A nanobody against a Streptomyces MoaD/ThiS family protein

The target is a MoaD/ThiS family protein from Streptomyces, possibly one domain of it, from a family known for small sulfur carriers. The site ran from the strand residue Ile60 through mostly loop to Asp79. It mixed acids (Glu62, the helical Asp67, Asp78, Asp79) with nonpolar residues such as Ala63, Leu68, Ala69 and Pro74.

Target sequence: MPTLTLPAAFAPLTGGETKLSMDGADTVKNLLDRLFMDHPTLTPRLLCRGRIASWINIYIGEANIRDLAGTATPLADDDQVLVLNAIAGG

Starting nanobody: QVQLVESGGGLVQPGGSLRLSCVASGFISIYDAMNWFRQAPGKEREFVAGVRIKKNITYYADSVKGRFTVSRDDAKNTVYLQMNSLKPEDTGVYYCKRVNRSTGDSLWGQGTQVTVSS

Computed backbone of the complex, before any changes:
């Protein structure tokens, strides 16, 4: 299953967990939709006007999704998805 | 050294078809995605369609879904974009892009012009 790692600063919004398993997510969009369904307070931290906020970067492995197909980018079961906040680093 | 060369662009009437080719001069890894982007004058480059090499997963922008098809010929190291039912809004320079998920490296082709006009 794809895994999702959130910035540590987001831990209060997820009840302390920043590494999540996203069983069955087949695109970045589907992964984010499920994340927001489970943790709706994350929505304004990751989205701005329905789009990925400019201060948020999302990686699959070493590739930024902005270099791929954005939220339409497909996911495989072994993908590691990393969300970084530009001011958080890391 | 790796290069991407696009071809197959041209002038076509609305409703017509074109097939674009993107030939890679080097190795294409299972970690690669081969994507097509396009850029109309005065606009930003936008994603059109692509393929993730591992498991041959194809994906499309909503604006082209059902009209465009991505395919590959591994023996020729080539990715194709079949464009059907072309509209004037499909006009632009079409670029092939390779992105490696393992290294983060990316590479653009030089582009091929597609013009849909009566």

All structures and binding changes here are computational predictions, not observations. Numbering is sequential along each chain, not an antibody scheme. Each trial mutated the incumbent, the best design so far, and was compared with it.

At the start, the binder's framework Phe47 lay against target Ala69. CDR2 covered Pro74 and reached Asp78 and Asp79, while CDR3 met the Glu62 to Leu68 stretch and Asp79.

Trial 1 combined I57N and R101K. The binder's Ile57 had rested on target Pro74, while its Arg101 paired backbones with Glu62, touched Ala63 and formed a salt bridge to Asp79. The variant was predicted to bind far more weakly. No reliable pose emerged, and either a polar side chain against proline or lysine's shorter reach could have contributed.

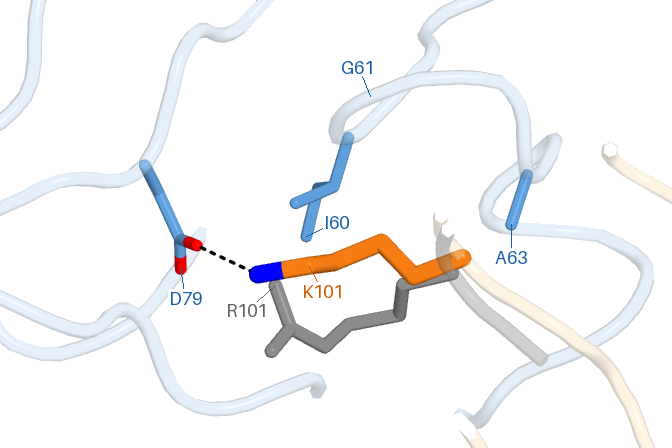
R101K near target Ile60, Gly61, Ala63 and Asp79, with the old side chain gray, the new one orange and target residues blue. Each close-up shows one of several predicted models, with close polar atoms joined by dashes; a bond that most other predictions lack is treated as absent in the text.

Trial 2 introduced Y59L and S102P. Binder Tyr59 had covered target Ala69 and Pro74, and Ser102 grazed Glu62. The pair was predicted to destabilize the complex severely, leaving its geometry uncertain. Leucine lacks a flat face to lay against proline, and the added proline may have constrained CDR3.

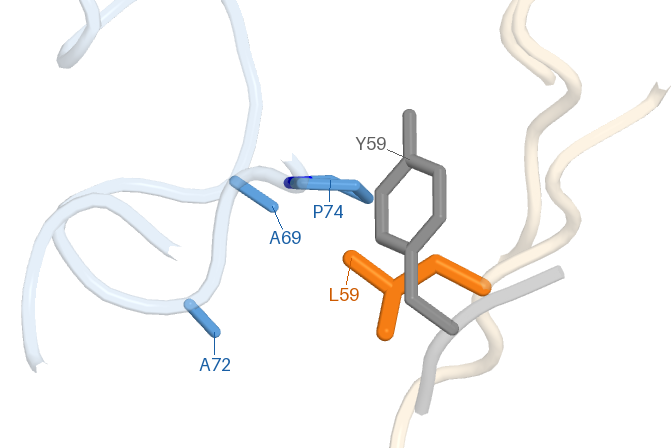
Y59L beside target Ala69, Ala72 and Pro74.

Trial 3 made N100F and G104R in CDR3, where Asn100 had brushed target Ala63 and Gly104 had brushed Glu62 and Ala63. Predicted binding was much weaker, with no convincing pose. Two bulky additions may have crowded the loop.

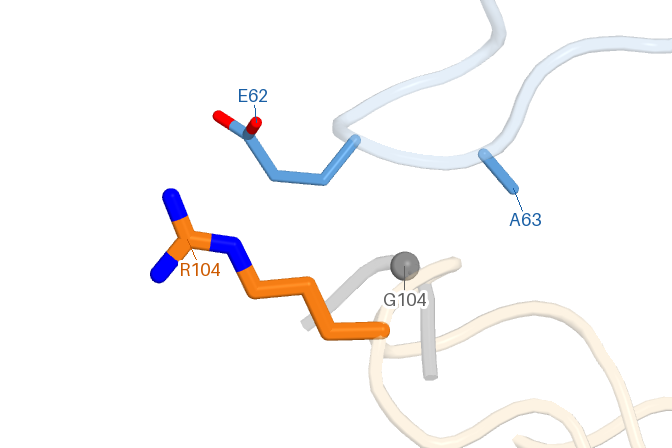
G104R, overlaid on the incumbent's pose, with target Glu62 and Ala63.

Trial 4 brought K55G and S106V, at positions with no persistent target contact. This design was predicted to bind more tightly and became the incumbent. Gly55 still made no steady contact, but Val106 packed against target Asp67. That added surface was a plausible source of the gain, though the mutations were not separated.

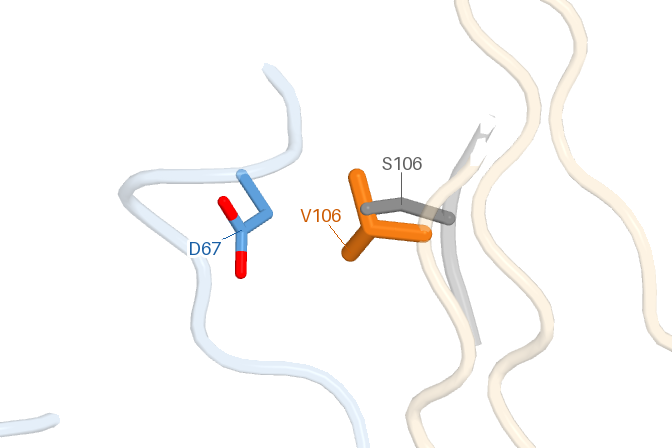
S106V beside target Asp67.

Trial 5 tried R101G and S102K. Binder Arg101 now touched target Ile60 alongside its bonds to Glu62 and Asp79, while Ser102 skimmed Glu62. The mutations were predicted to stabilize the complex, and both were kept. Gly101 retained only the backbone hydrogen bond to Glu62, which Lys102 merely grazed. In CDR2, Arg52 gained packing and a hydrogen bond at target Pro74, Ile57 reached Ala76, and Lys54 lost its salt bridge to Asp78. Removing arginine perhaps let the binder settle differently.

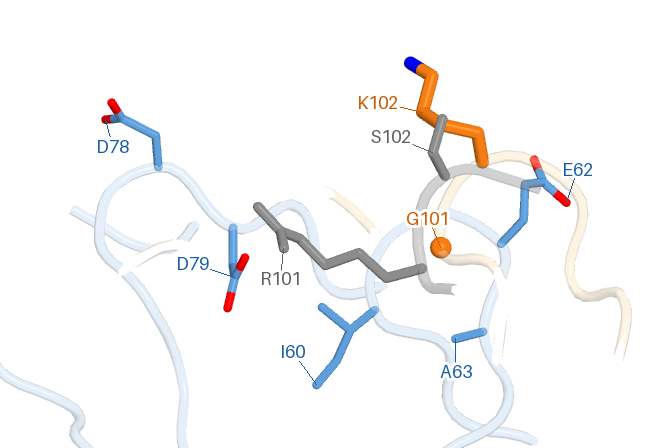
R101G and S102K with target Ile60, Glu62, Ala63, Asp78 and Asp79.

Trial 6 paired Y59W, at the tyrosine over target Ala69 and Pro74, with G104F, at the glycine near Glu62 and Ala63. Far weaker binding was predicted, and the binder could not be placed reliably. Tryptophan is aromatic too, but either enlargement may have exceeded the room available.

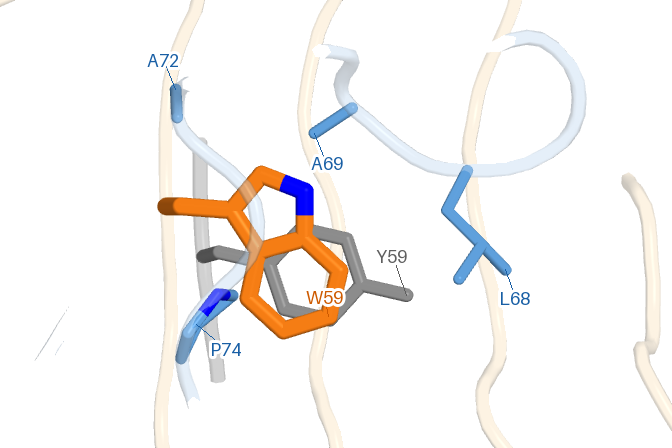
Y59W among target Leu68, Ala69, Ala72 and Pro74.

Trial 7 made K97R and T103K. Binder Lys97 had held target Asp67 through packing, a salt bridge and a hydrogen bond to its backbone, while Thr103 brushed Glu62. The changes were predicted to destabilize the complex greatly. Arg97 kept the packing and salt bridge but lost the hydrogen bond, and Lys103 only grazed Glu62. The binder's Asn35 picked up the Asp67 backbone, its Lys54 regained Asp78, and its Arg52 stopped packing on Pro74. Lysine's compact tip may fit here better than a broad guanidinium, although T103K could share the blame.

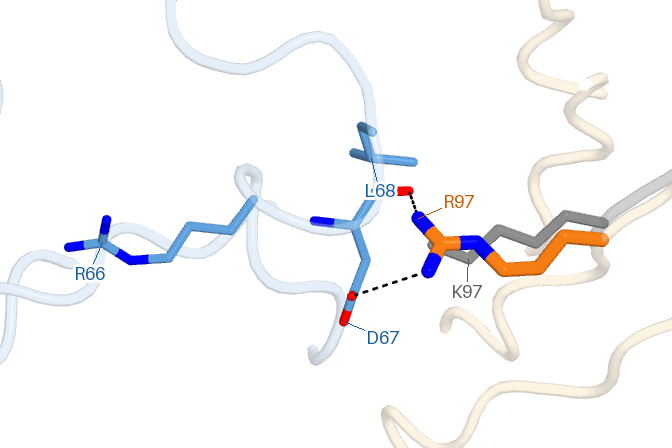
K97R with target Arg66, Asp67 and Leu68.

Trial 8 combined Y59T, over target Ala69 and Pro74, with V99P, whose valine had lain against Ala63, Asp67 and Leu68. The variant was predicted to bind much more weakly and had no dependable pose. Both mutations probably disturbed nonpolar packing, and proline also removes a backbone NH.

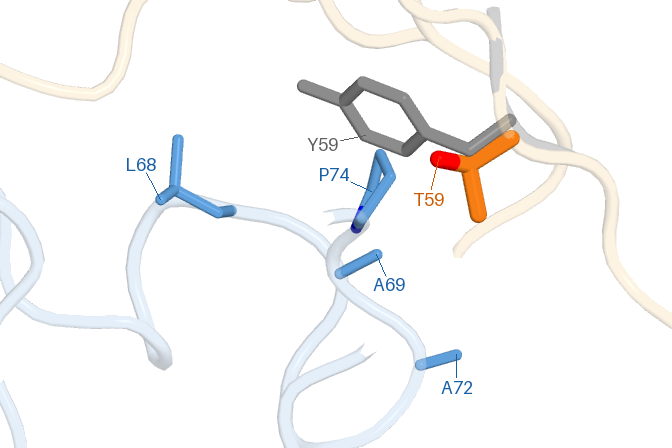
Y59T near target Leu68, Ala69, Ala72 and Pro74.

Trial 9 introduced A33L and G104Y. CDR1's Ala33 had just reached target Leu68, and Gly104 skimmed Glu62 and Ala63. Predicted stability fell sharply, and the pose was unresolved. Such light contacts need not mean there is space to fill.

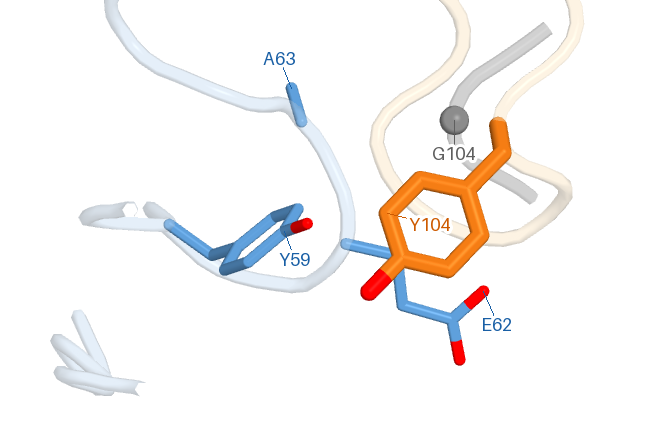
G104Y beside the target's Tyr59, Glu62 and Ala63.

Trial 10 tested K102G and V106T, where the lysine had grazed target Glu62 and the valine had packed against Asp67. Weaker binding was predicted. Both contacts persisted, so they did not explain the loss. Removing a positive charge near an acidic surface, or swapping a methyl for a hydroxyl, might have mattered.

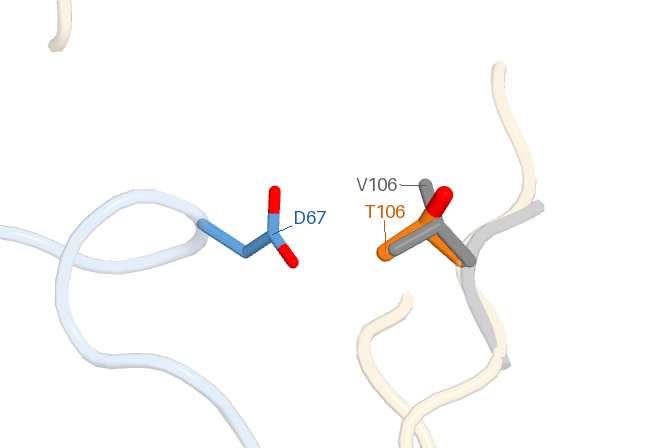
V106T beside target Asp67.

Trial 11 made R52L and Y59R. Binder Arg52 had engaged target Pro74 and formed a salt bridge to Asp79, while Tyr59 covered Ala69 and Pro74. The pair was predicted to destabilize the complex heavily, with no trustworthy pose. It likely cost an ion pair while putting charge over a nonpolar patch.

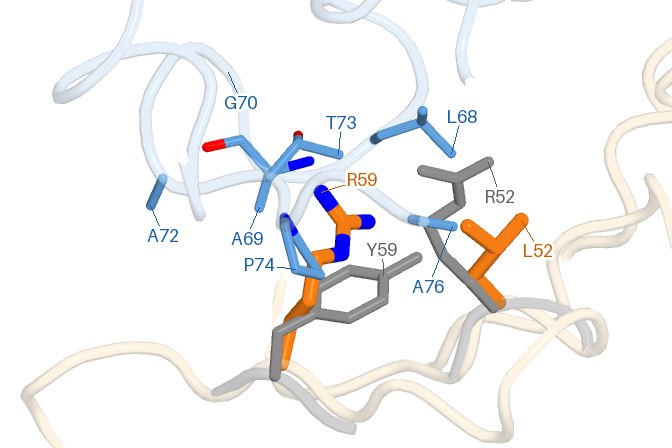
R52L and Y59R, overlaid on the incumbent's pose, with target residues including Ala69, Pro74 and Ala76.

Trial 12 coupled Y59R, over target Ala69 and Pro74, with G104M, beside Glu62 and Ala63. This variant was predicted to bind far more weakly, again without a settled pose. Retaining Arg52 did not rescue it, though the larger residue at 104 kept the cause ambiguous.

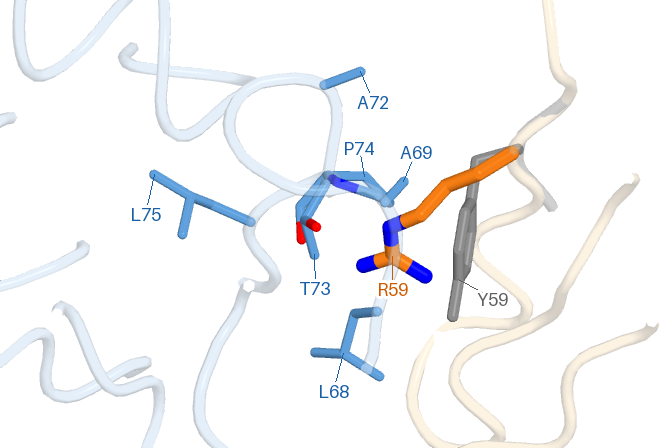
Y59R, overlaid on the incumbent's pose, near target Leu68, Ala69 and Pro74.

Trial 13 tried K102N and V106H, replacing the lysine near target Glu62 and the valine against Asp67. The complex was predicted to be destabilized. Asn102 still brushed Glu62, and His106 packed on Asp67 and added a hydrogen bond to it. That bond may not have repaid the cost of burying polar groups or of losing lysine's charge.

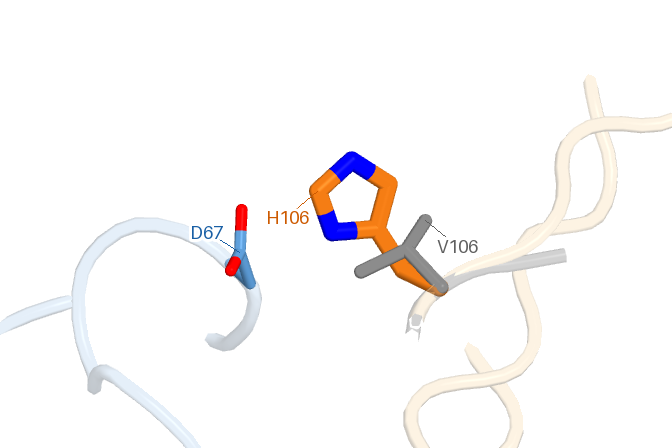
V106H beside target Asp67.

Trial 14 introduced G101Y and D105E. Binder Gly101 had offered only its backbone bond to target Glu62, and Asp105 had no lasting contact. The result was predicted to bind more tightly and became the incumbent. Tyr101 kept that bond and packed against target Ile60, Ala63 and Leu68, while Glu105 made no steady contact. CDR2 regained its salt bridge to Asp78 but gave up its added Pro74 and Ala76 contacts. Covering a hydrophobic patch with a ring was the likeliest benefit.

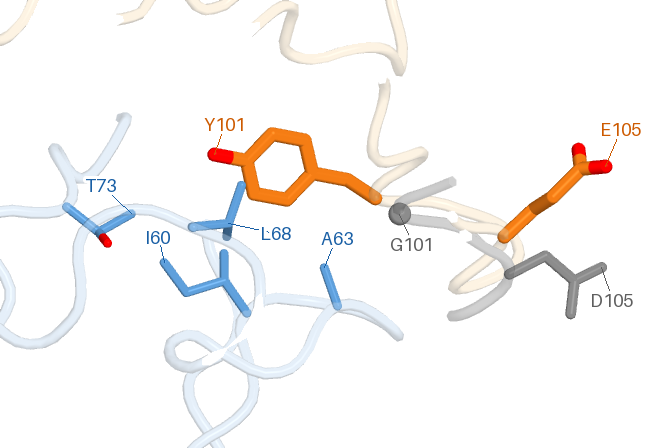
G101Y and D105E with target Ile60, Ala63, Leu68 and Thr73.

Trial 15 made Y101R and V106S, replacing the ring on target Ile60, Ala63 and Leu68 and the valine against Asp67. Predicted binding became far weaker. Arg101 held only the backbone bond to Glu62, without recovering Asp79, and Ser106 lost steady contact. Losing both sets of packing probably accounted for the drop.

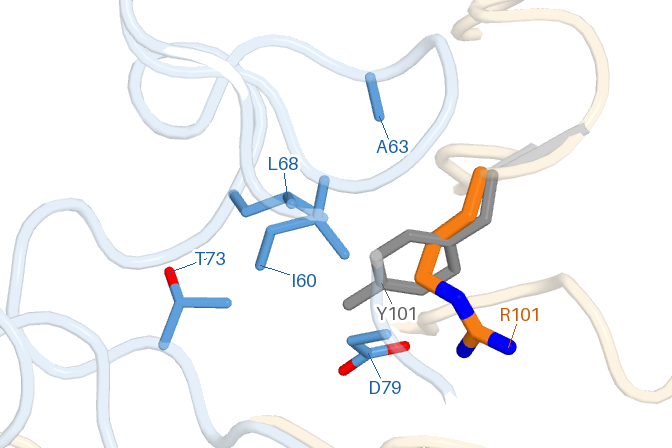
Y101R with target Ile60, Ala63, Leu68, Thr73 and Asp79.

Trial 16 combined T103P and G104S. Both original residues had skimmed target Glu62, and the glycine also Ala63. The mutations were predicted to destabilize the complex. Pro103 still grazed Glu62, while Ser104 packed against it and made hydrogen bonds involving both backbones. The contacts did not account for the loss, but restricting the loop's flexibility might have.

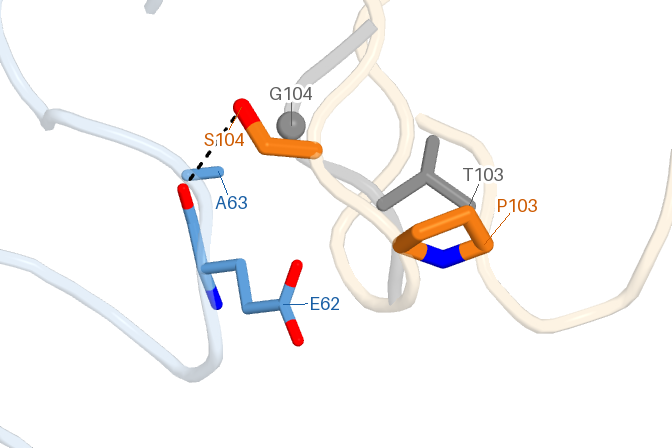
T103P and G104S near target Glu62 and Ala63.

Trial 17 tested I57F and V99I, where the isoleucine had rested on target Pro74 and the valine on Asp67 and Leu68. The variant was predicted to bind more weakly. Phe57 stayed on Pro74 and Ile99 additionally reached Ala63, so no packing partner was lost. The larger side chains may simply have fitted less comfortably.

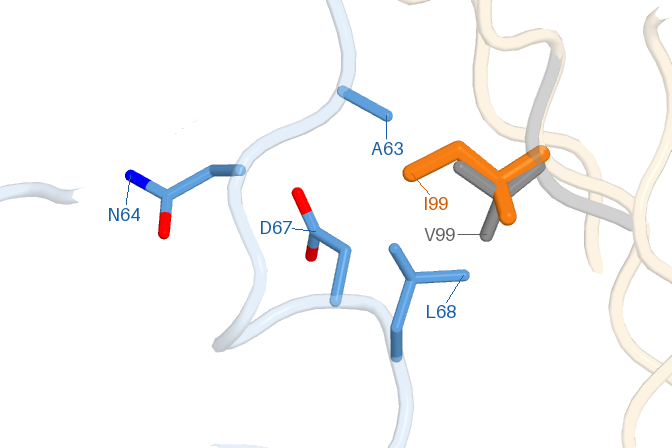
V99I with target Ala63, Asn64, Asp67 and Leu68.

The best design came from trial 14 and carried K55G, R101Y, S102K, D105E and S106V relative to the start. It was predicted to bind far more tightly than the starting nanobody, with a confidently modelled interface.

Final nanobody: QVQLVESGGGLVQPGGSLRLSCVASGFISIYDAMNWFRQAPGKEREFVAGVRIKGNITYYADSVKGRFTVSRDDAKNTVYLQMNSLKPEDTGVYYCKRVNYKTGEVLWGQGTQVTVSS

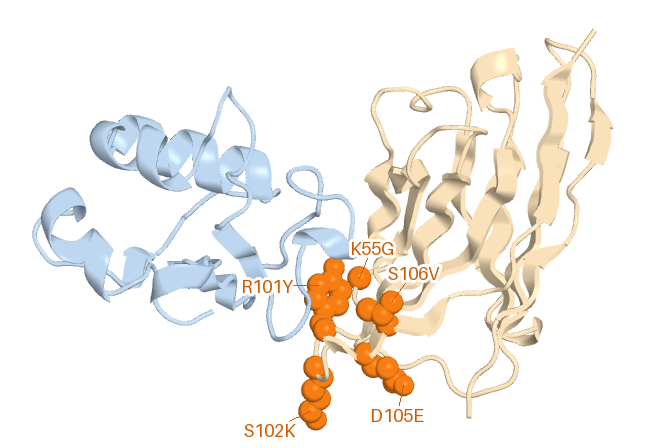
The final complex, target pale blue and binder pale orange, with side chains that differ from the start as orange spheres.

The predictions favored nonpolar packing combined with well-placed positive charges. On the binder, that meant an aromatic ring at 101 over target Ile60, Ala63 and Leu68, with the backbone paired to Glu62. Target Asp67 was best served by the binder's Lys97, flanked by compact valines at 99 and 106. The binder's Phe47, Ile57 and Tyr59 covered target Ala69 and Pro74, while its Arg52 and Lys54 met Asp79 and Asp78. Lysine at 102 also seemed useful, despite little direct contact.

The predictions argued against replacing the binder's Tyr59, adding bulk at Gly104, putting proline into CDR3, or making 106 polar. Extra hydrogen bonds did not guarantee tighter predicted binding. Because every trial changed two residues, each of these preferences remains an inference.